The target is a PqqD family protein from Hoeflea, with this sequence: MTLDPQSRFKLSDKATFRSVGDNGVILNTATGQIYSCNSTAEAFLRHMDGHRDLGETADAVCGEFDIEREVLLSDLEELLTYLQSEGVLDHIDAEH

The binder is a nanobody (VHH), which starts as: EVQLVESGGGLVQAGGSLRLSCVASGITSTNNLMAWYRQPPGNERDWVATIVKLATTYADSVKGRFTVSRDNAKNTLYLQMNSLEPEDTATYYCWDKKYDIWGQGTLVTVSS

This is the structural model for those sequences.
Amino acid sequence: MTLDPQSRFKLSDKATFRSVGDNGVILNTATGQIYSCNSTAEAFLRHMDGHRDLGETADAVCGEFDIEREVLLSDLEELLTYLQSEGVLDHIDAEH
Amino acid sequence: EVQLVESGGGLVQAGGSLRLSCVASGITSTNNLMAWYRQPPGNERDWVATIVKLATTYADSVKGRFTVSRDNAKNTLYLQMNSLEPEDTATYYCWDKKYDIWGQGTLVTVSS
Repeated sequence: MTLDPQSRFKLSDKATFRSVGDNGVILNTATGQIYSCNSTAEAFLRHMDGHRDLGETADAVCGEFDIEREVLLSDLEELLTYLQSEGVLDHIDAEH
Repeated sequence: EVQLVESGGGLVQAGGSLRLSCVASGITSTNNLMAWYRQPPGNERDWVATIVKLATTYADSVKGRFTVSRDNAKNTLYLQMNSLEPEDTATYYCWDKKYDIWGQGTLVTVSS
């Protein structure tokens, strides 16, 4: 895993998140692009409050789902990197 | 050597369905970001859909009609295309971001 577990994330000011059933949807309000997130990603985004770091948020998801923490963190690295590159997620505490 | 090979294209009437496959061969790590693009005749290559392990994203023109999925055990990316329209006529390509490689494409022709 290349992401620091103490990293924190928040939705971009131009993005919104909604739970839809067990899944999640992110809308980029600037482009109109919609991202359909599965139940694991929905739980992560629901627990992501700008204060908890990646490790703490992953622990909350593991408490909700029967998923290995190592597997979850690997899947999250891919997701978070993608969403950040799309401009819908911001890394908090980025230095400089 | 990593290669992507698309298949499943063909001629179909409007309203029909097709399932495209993209088989990855060589050393491919699991869980790469992958995408489908298409190039209509005489036009530029347009993005269609992106898949990562936990999320999918679709172009507005195909949302609700196309579904991207993958079977990591078979190293295969799929595009299920339903309710096809003549405007969907294109050569369809898969792309792997990690290796920045494209397949050779598979032609889909939708007749009215």

The target's site joins a strand region (Gly32 to Cys37), the loop residue Asn38 and a helical surface (Thr40, Ala41, Asp75, Leu76, Glu78, Leu79 and Tyr82). Numbering runs sequentially along each chain. All structures and binding effects here are computed predictions, not experimental measurements.

The nanobody starts out touching the site mainly through CDR2. Its Leu54 nestles against the helices, while the backbones of Leu54, Thr56 and Tyr58 hydrogen-bond to target Asn38, Ser36 and Gln33. Each candidate is built on the current lead, the best design so far, and compared with it.

## Candidate 1

What happens when the binder takes L33M and T57Y? The modelled interface deteriorates sharply. Both original residues touch target Tyr82, Thr57 through a hydrogen bond. Longer side chains might crowd that ring, but the candidate has no reliable placement to confirm this.

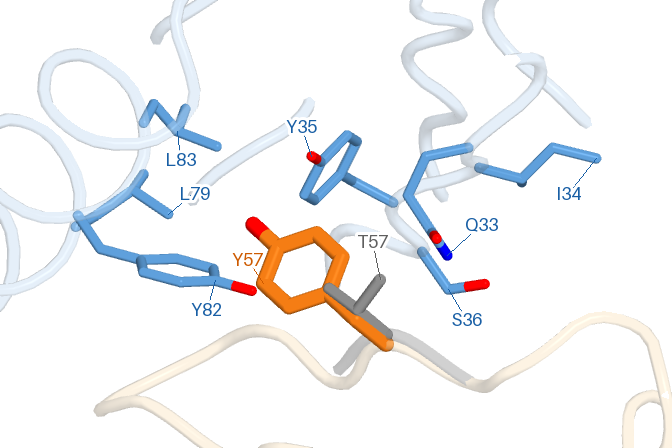
T57Y overlaid on the earlier pose near target Tyr35 and Tyr82, with the old side chain gray, the new one orange and target residues blue. Here and below, any dashes link polar atoms that lie close in one sampled model; the text goes by what most predictions agree on, which may be fewer bonds.

## Candidate 2

How do the conservative substitutions N32Q, L33I and L54V fare? They are predicted to impair binding severely, leaving no convincing complex. Valine may be too short to reach target Leu76 and Leu79 as leucine does, though the CDR1 changes could also contribute.

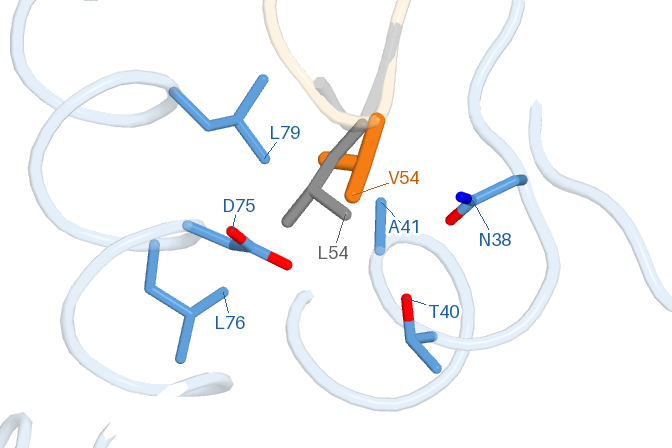
L54V among target Asn38, Leu76 and Leu79.

## Candidate 3

What if T57Y is paired with N31S? The pair is predicted to destabilize the complex greatly, and its arrangement becomes uncertain. Binder Asn31 only grazes target Glu78, whereas Thr57 fits against target Gln33, Tyr35 and Tyr82. Suspicion falls on the bulky tyrosine, shared with candidate 1.

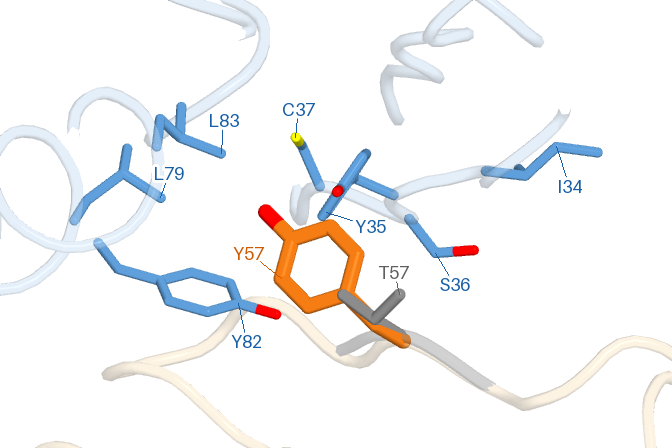
T57Y overlaid on the earlier pose beside target Tyr35 and Tyr82.

## Candidate 4

What do T30S, N32H and A55G do together? Predicted binding is badly impaired, with no dependable docking. The two CDR1 positions have little target contact, but binder Ala55 rests on target Cys37. Glycine removes that methyl group and may loosen the loop.

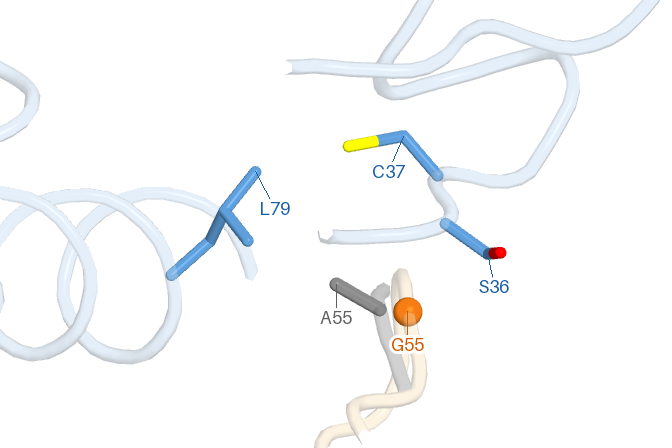
A55G beside target Ser36, Cys37 and Leu79.

## Candidate 5

How does the binder respond to L33N, K53R and A55T? Its modelled interface deteriorates so far that new contacts cannot be read. Polar asparagine may replace leucine poorly against target Tyr82, or threonine may crowd target Cys37.

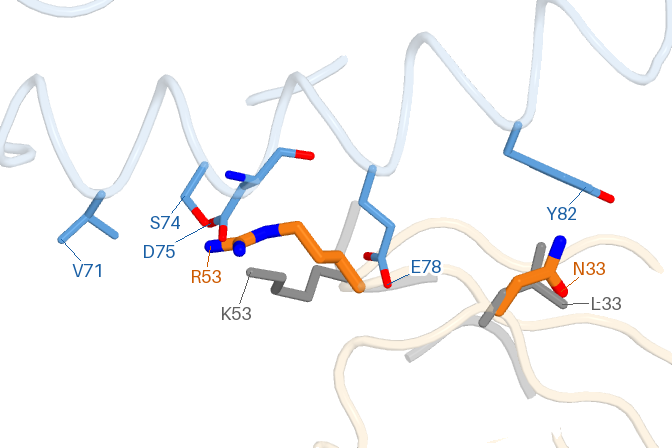
K53R and L33N overlaid on the earlier pose near target Asp75, Glu78 and Tyr82.

## Candidate 6

What does L54F do alone? It is predicted to impair binding severely, and the binder finds no clear position. Phenylalanine keeps the hydrophobic character, so shape is the likely problem: its rigid ring may not fit where leucine meets target Thr40, Leu76 and Leu79.

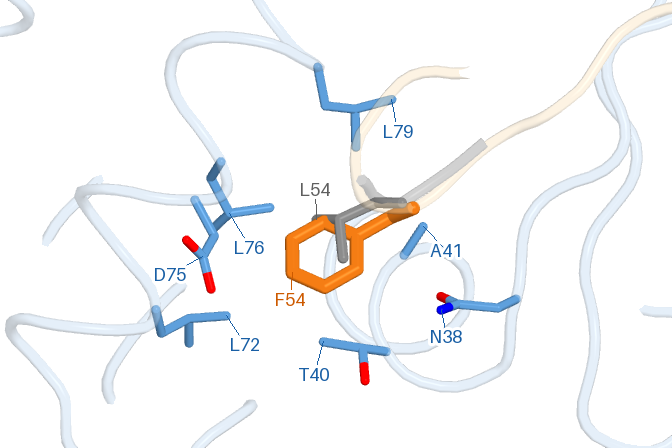
L54F among target Thr40, Leu76 and Leu79.

## Candidate 7

Where do V52G, K53R and Y58V take the design? The modelled interface holds about level, so the current lead stays. Binder Gly52 gives up packing against target Tyr82, while Arg53 forms salt bridges with target Asp75 and Glu78, perhaps compensating. Binder Val58 keeps the backbone hydrogen bond to target Gln33.

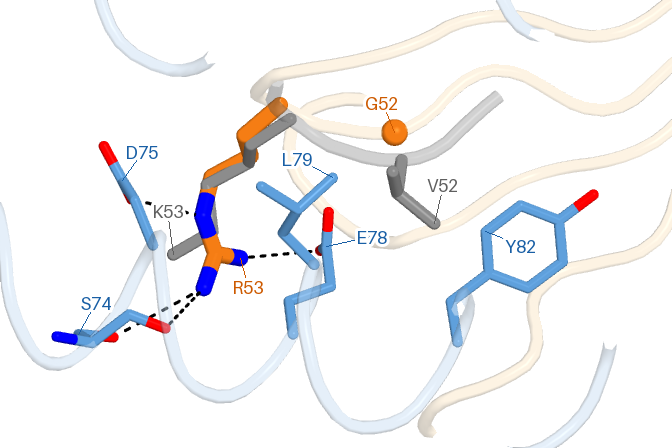
K53R and V52G near target Asp75, Glu78 and Tyr82.

## Candidate 8

What comes of adding a positive charge with N31R? Predicted binding is essentially unchanged, and the substitution is not kept. Arginine, like asparagine, only brushes target Glu78. Binder Lys53 also loses its salt bridge to target Asp75, at no evident cost.

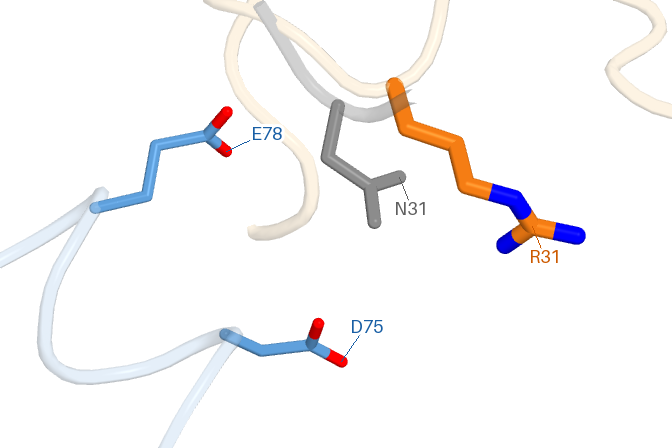
N31R near target Asp75 and Glu78.

## Candidate 9

What follows from T50I, T56Q and T57S? They are predicted to destabilize the complex strongly, leaving no trustworthy pose. Binder Thr50 and Thr57 both touch target Tyr82, and Thr56 pairs with target Ser36. Several neighbouring contacts are thus at risk, and no single cause stands out.

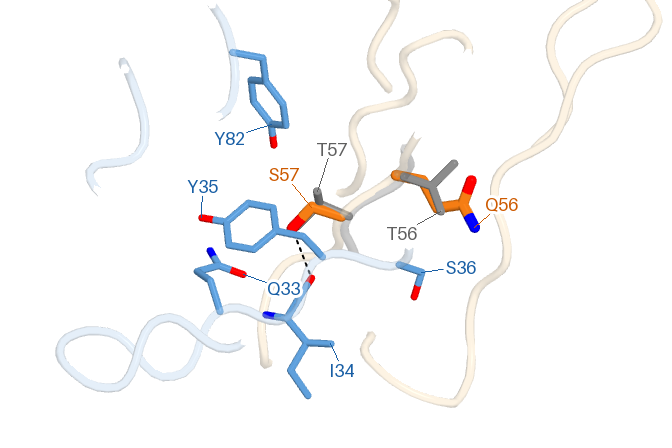
T57S and T56Q beside target Tyr35, Ser36 and Tyr82.

## Candidate 10

How do L54D, A55S and K97I play out? The modelled interface deteriorates drastically and loses its defined geometry. Binder Lys97 has no lasting target contact. Aspartate is the likelier cause, since it would bury a negative charge near target Asp75 and Leu79.

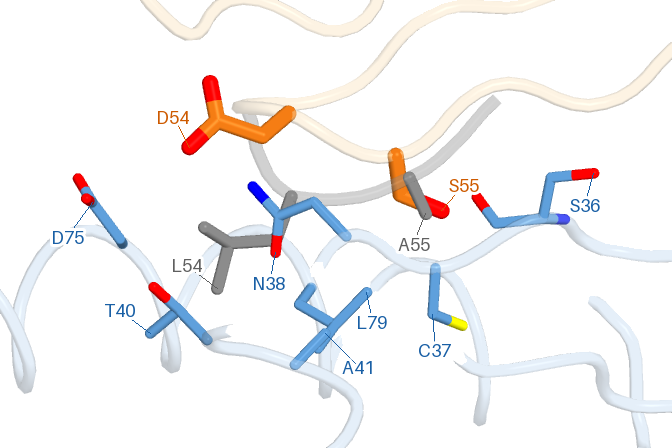
L54D and A55S overlaid on the earlier pose near target Cys37, Asp75 and Leu79.

## Candidate 11

What about the uncharged substitution L54Q? It too is predicted to impair binding severely, with no settled pose. A polar amide probably cannot replace leucine's hydrophobic packing against target Leu76 and Leu79.

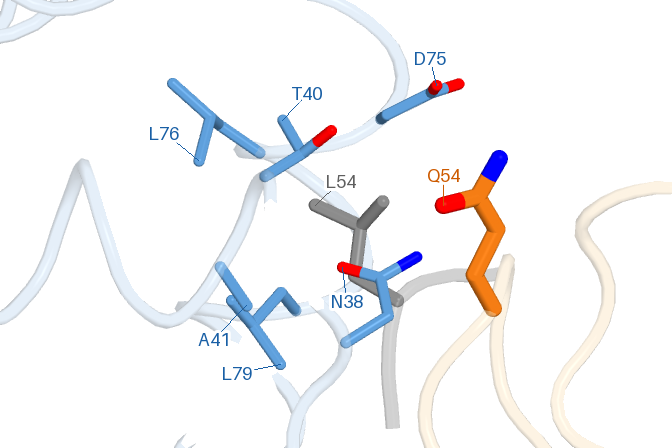
L54Q overlaid on the earlier pose among target Asn38, Leu76 and Leu79.

## Candidate 12

What is the effect of K53R, L54Y and T56Y? The modelled interface deteriorates, though the binder still docks. Its Tyr54 keeps the backbone bond to target Asn38 and adds a hydrogen bond to Asp75, which may help accommodate the ring. However, binder Val52 and Thr57 lose their packing and hydrogen bond, respectively, with target Tyr82.

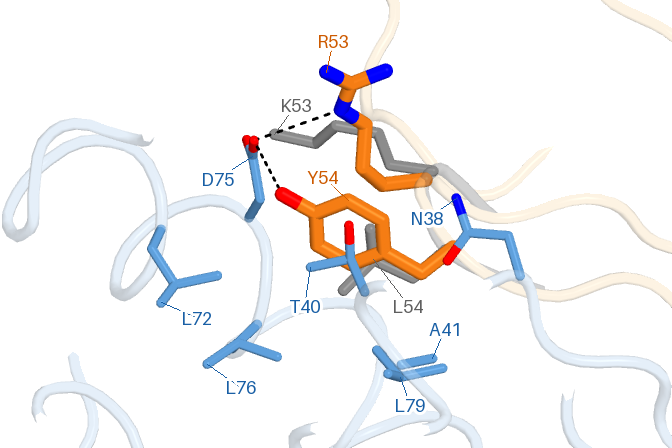
L54Y and K53R near target Asn38, Leu72 and Asp75.

## Candidate 13

How does the run of V52R, K53T and L54N fare? It is predicted to destabilize the complex greatly, and no credible arrangement emerges. The binder loses two hydrophobic side chains and the charge that pairs with target Asp75, probably undoing its hold on the helices.

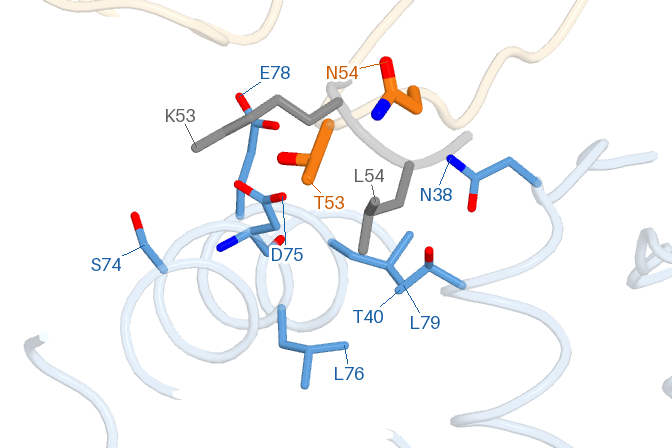
L54N and K53T overlaid on the earlier pose near target Asp75, Glu78 and Leu79.

## Candidate 14

What do N31Y and T56G bring? The modelled interface deteriorates steeply, leaving the binder's position unclear. Binder Thr56 bonds backbone to backbone with target Ser36, and flexible glycine may make that pairing harder to hold. The tyrosine could also play a part.

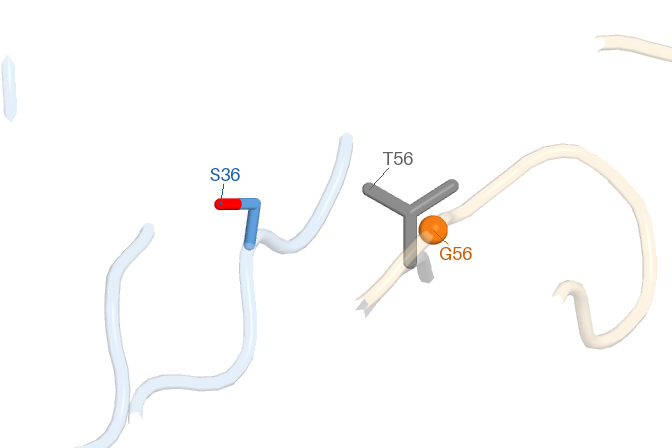
T56G overlaid on the earlier pose beside target Ser36.

## Candidate 15

How do N32K, T56L and Y58T compare with the current lead? Predicted binding stays about the same, so the starting design remains. Binder positions 56 and 58 keep their backbone bonds despite new side chains. Binder Lys32 gains a backbone hydrogen bond to target Glu78, perhaps offset by Thr57 losing its bond to target Tyr82.

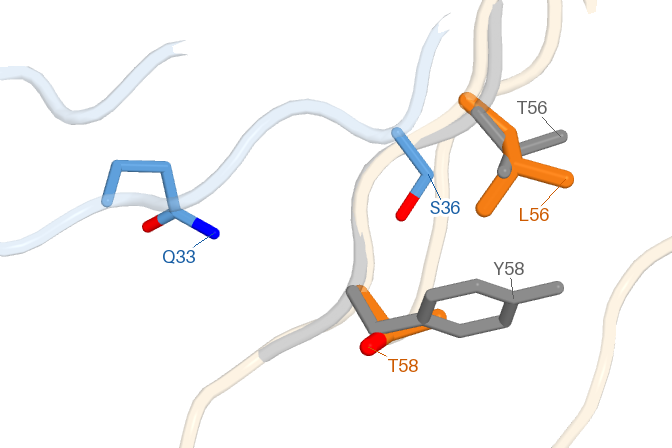
T56L and Y58T beside target Gln33 and Ser36.

## Candidate 16

What happens with V52I, T56S and T57S? The modelled interface improves, and this candidate becomes the current lead. Binder Ile52 still touches target Glu78 and Tyr82 and now reaches Leu79, while the serines preserve the hydrogen bonds to target Ser36 and Tyr82. Binder Lys53 switches its salt bridge from target Asp75 to Glu78. Fuller hydrophobic packing is a plausible reason, though no substitution is tested alone.

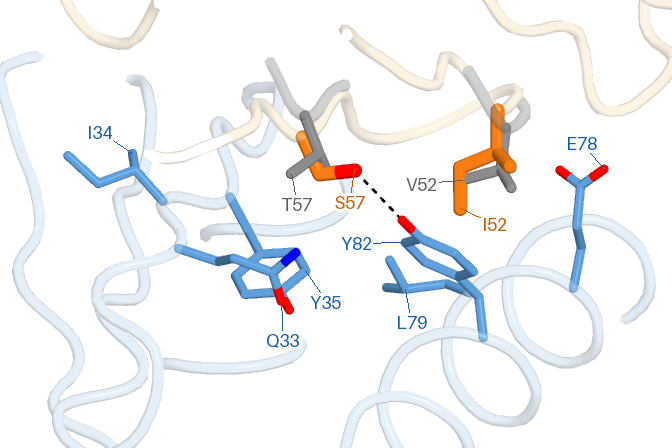
T57S and V52I near target Tyr35, Leu79 and Tyr82.

## Candidate 17

What does N31S do by itself? It is predicted to improve binding and is carried forward. Serine, like asparagine, hardly meets target Glu78, so its own contacts do not explain the gain. The effect may be indirect: binder Lys53 returns its salt bridge to target Asp75, and binder Asp60 settles against target Gly32.

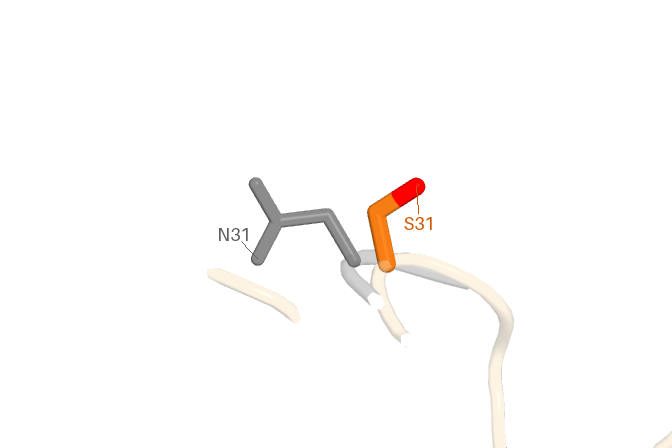
N31S, with no target residue close enough to be drawn.

## Candidate 18

What results from N32G and Y58H? The pair is predicted to stabilize the complex and joins the current lead. Binder Gly32 now skims target Glu78. At binder position 58, a backbone bond to target Ile34 in the previous lead gives way to one with Gln33. Binder Leu54 and Asp60 each lose some packing, so the contacts offer no clear explanation.

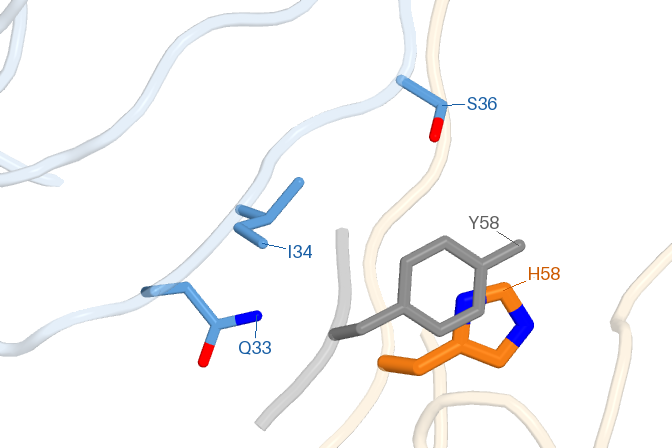
Y58H beside target Gln33, Ile34 and Ser36.

## Candidate 19

How does the binder take A55P, S56G and S57R? The modelled interface deteriorates severely, with no reliable docking, and the current lead stands. Proline and glycine may disturb the backbone running along target Ser36 and Cys37, while arginine may be too large between target Tyr35 and Tyr82.

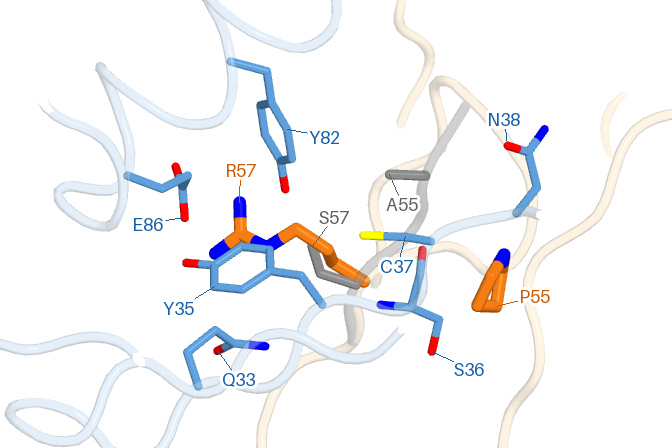
S57R and A55P overlaid on the earlier pose near target Tyr35, Cys37 and Tyr82.

## The resulting design

Candidate 18 is the best overall. It carries N31S, N32G, V52I, T56S, T57S and Y58H, and its confidently modelled interface is greatly improved over the start.

Its sequence is: EVQLVESGGGLVQAGGSLRLSCVASGITSTSGLMAWYRQPPGNERDWVATIIKLASSHADSVKGRFTVSRDNAKNTLYLQMNSLEPEDTATYYCWDKKYDIWGQGTLVTVSS

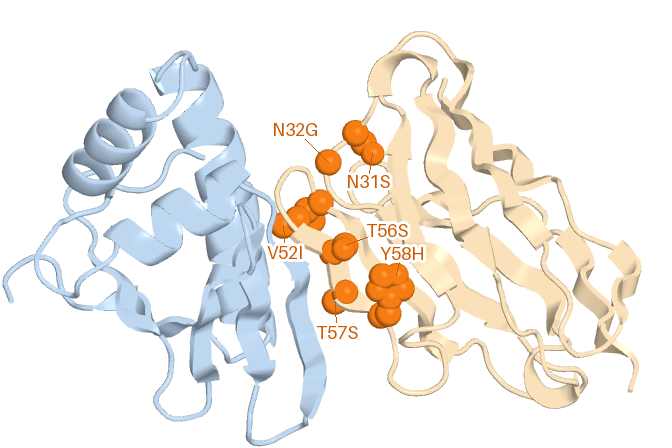
The final complex, with the target pale blue, the binder pale orange and side chains that differ from the start as orange spheres.

## What this target wants

The predictions favor a CDR2 that follows the target's strand with its backbone and presses hydrophobic side chains against the helices. Leucine is the clear choice at binder position 54, since every candidate replacing it fares worse, including single changes to phenylalanine and glutamine. In the best design, binder Ile52 reaches target Leu79 and joins binder Leu33 and Thr50 around target Tyr82. A positive side chain at binder position 53 suits target Asp75 and Glu78.

Along the strand, the predictions favor alanine at binder position 55 and serine or threonine at 57, small enough to fit beside target Tyr35 and able to hydrogen-bond to Tyr82. Binder positions 56 and 58 bond through their backbones and accept more variety, while serine at 31 appears to help indirectly. Bulk at 57, glycine at 55 or 56 and proline at 55 look best avoided, although each appears only alongside other substitutions.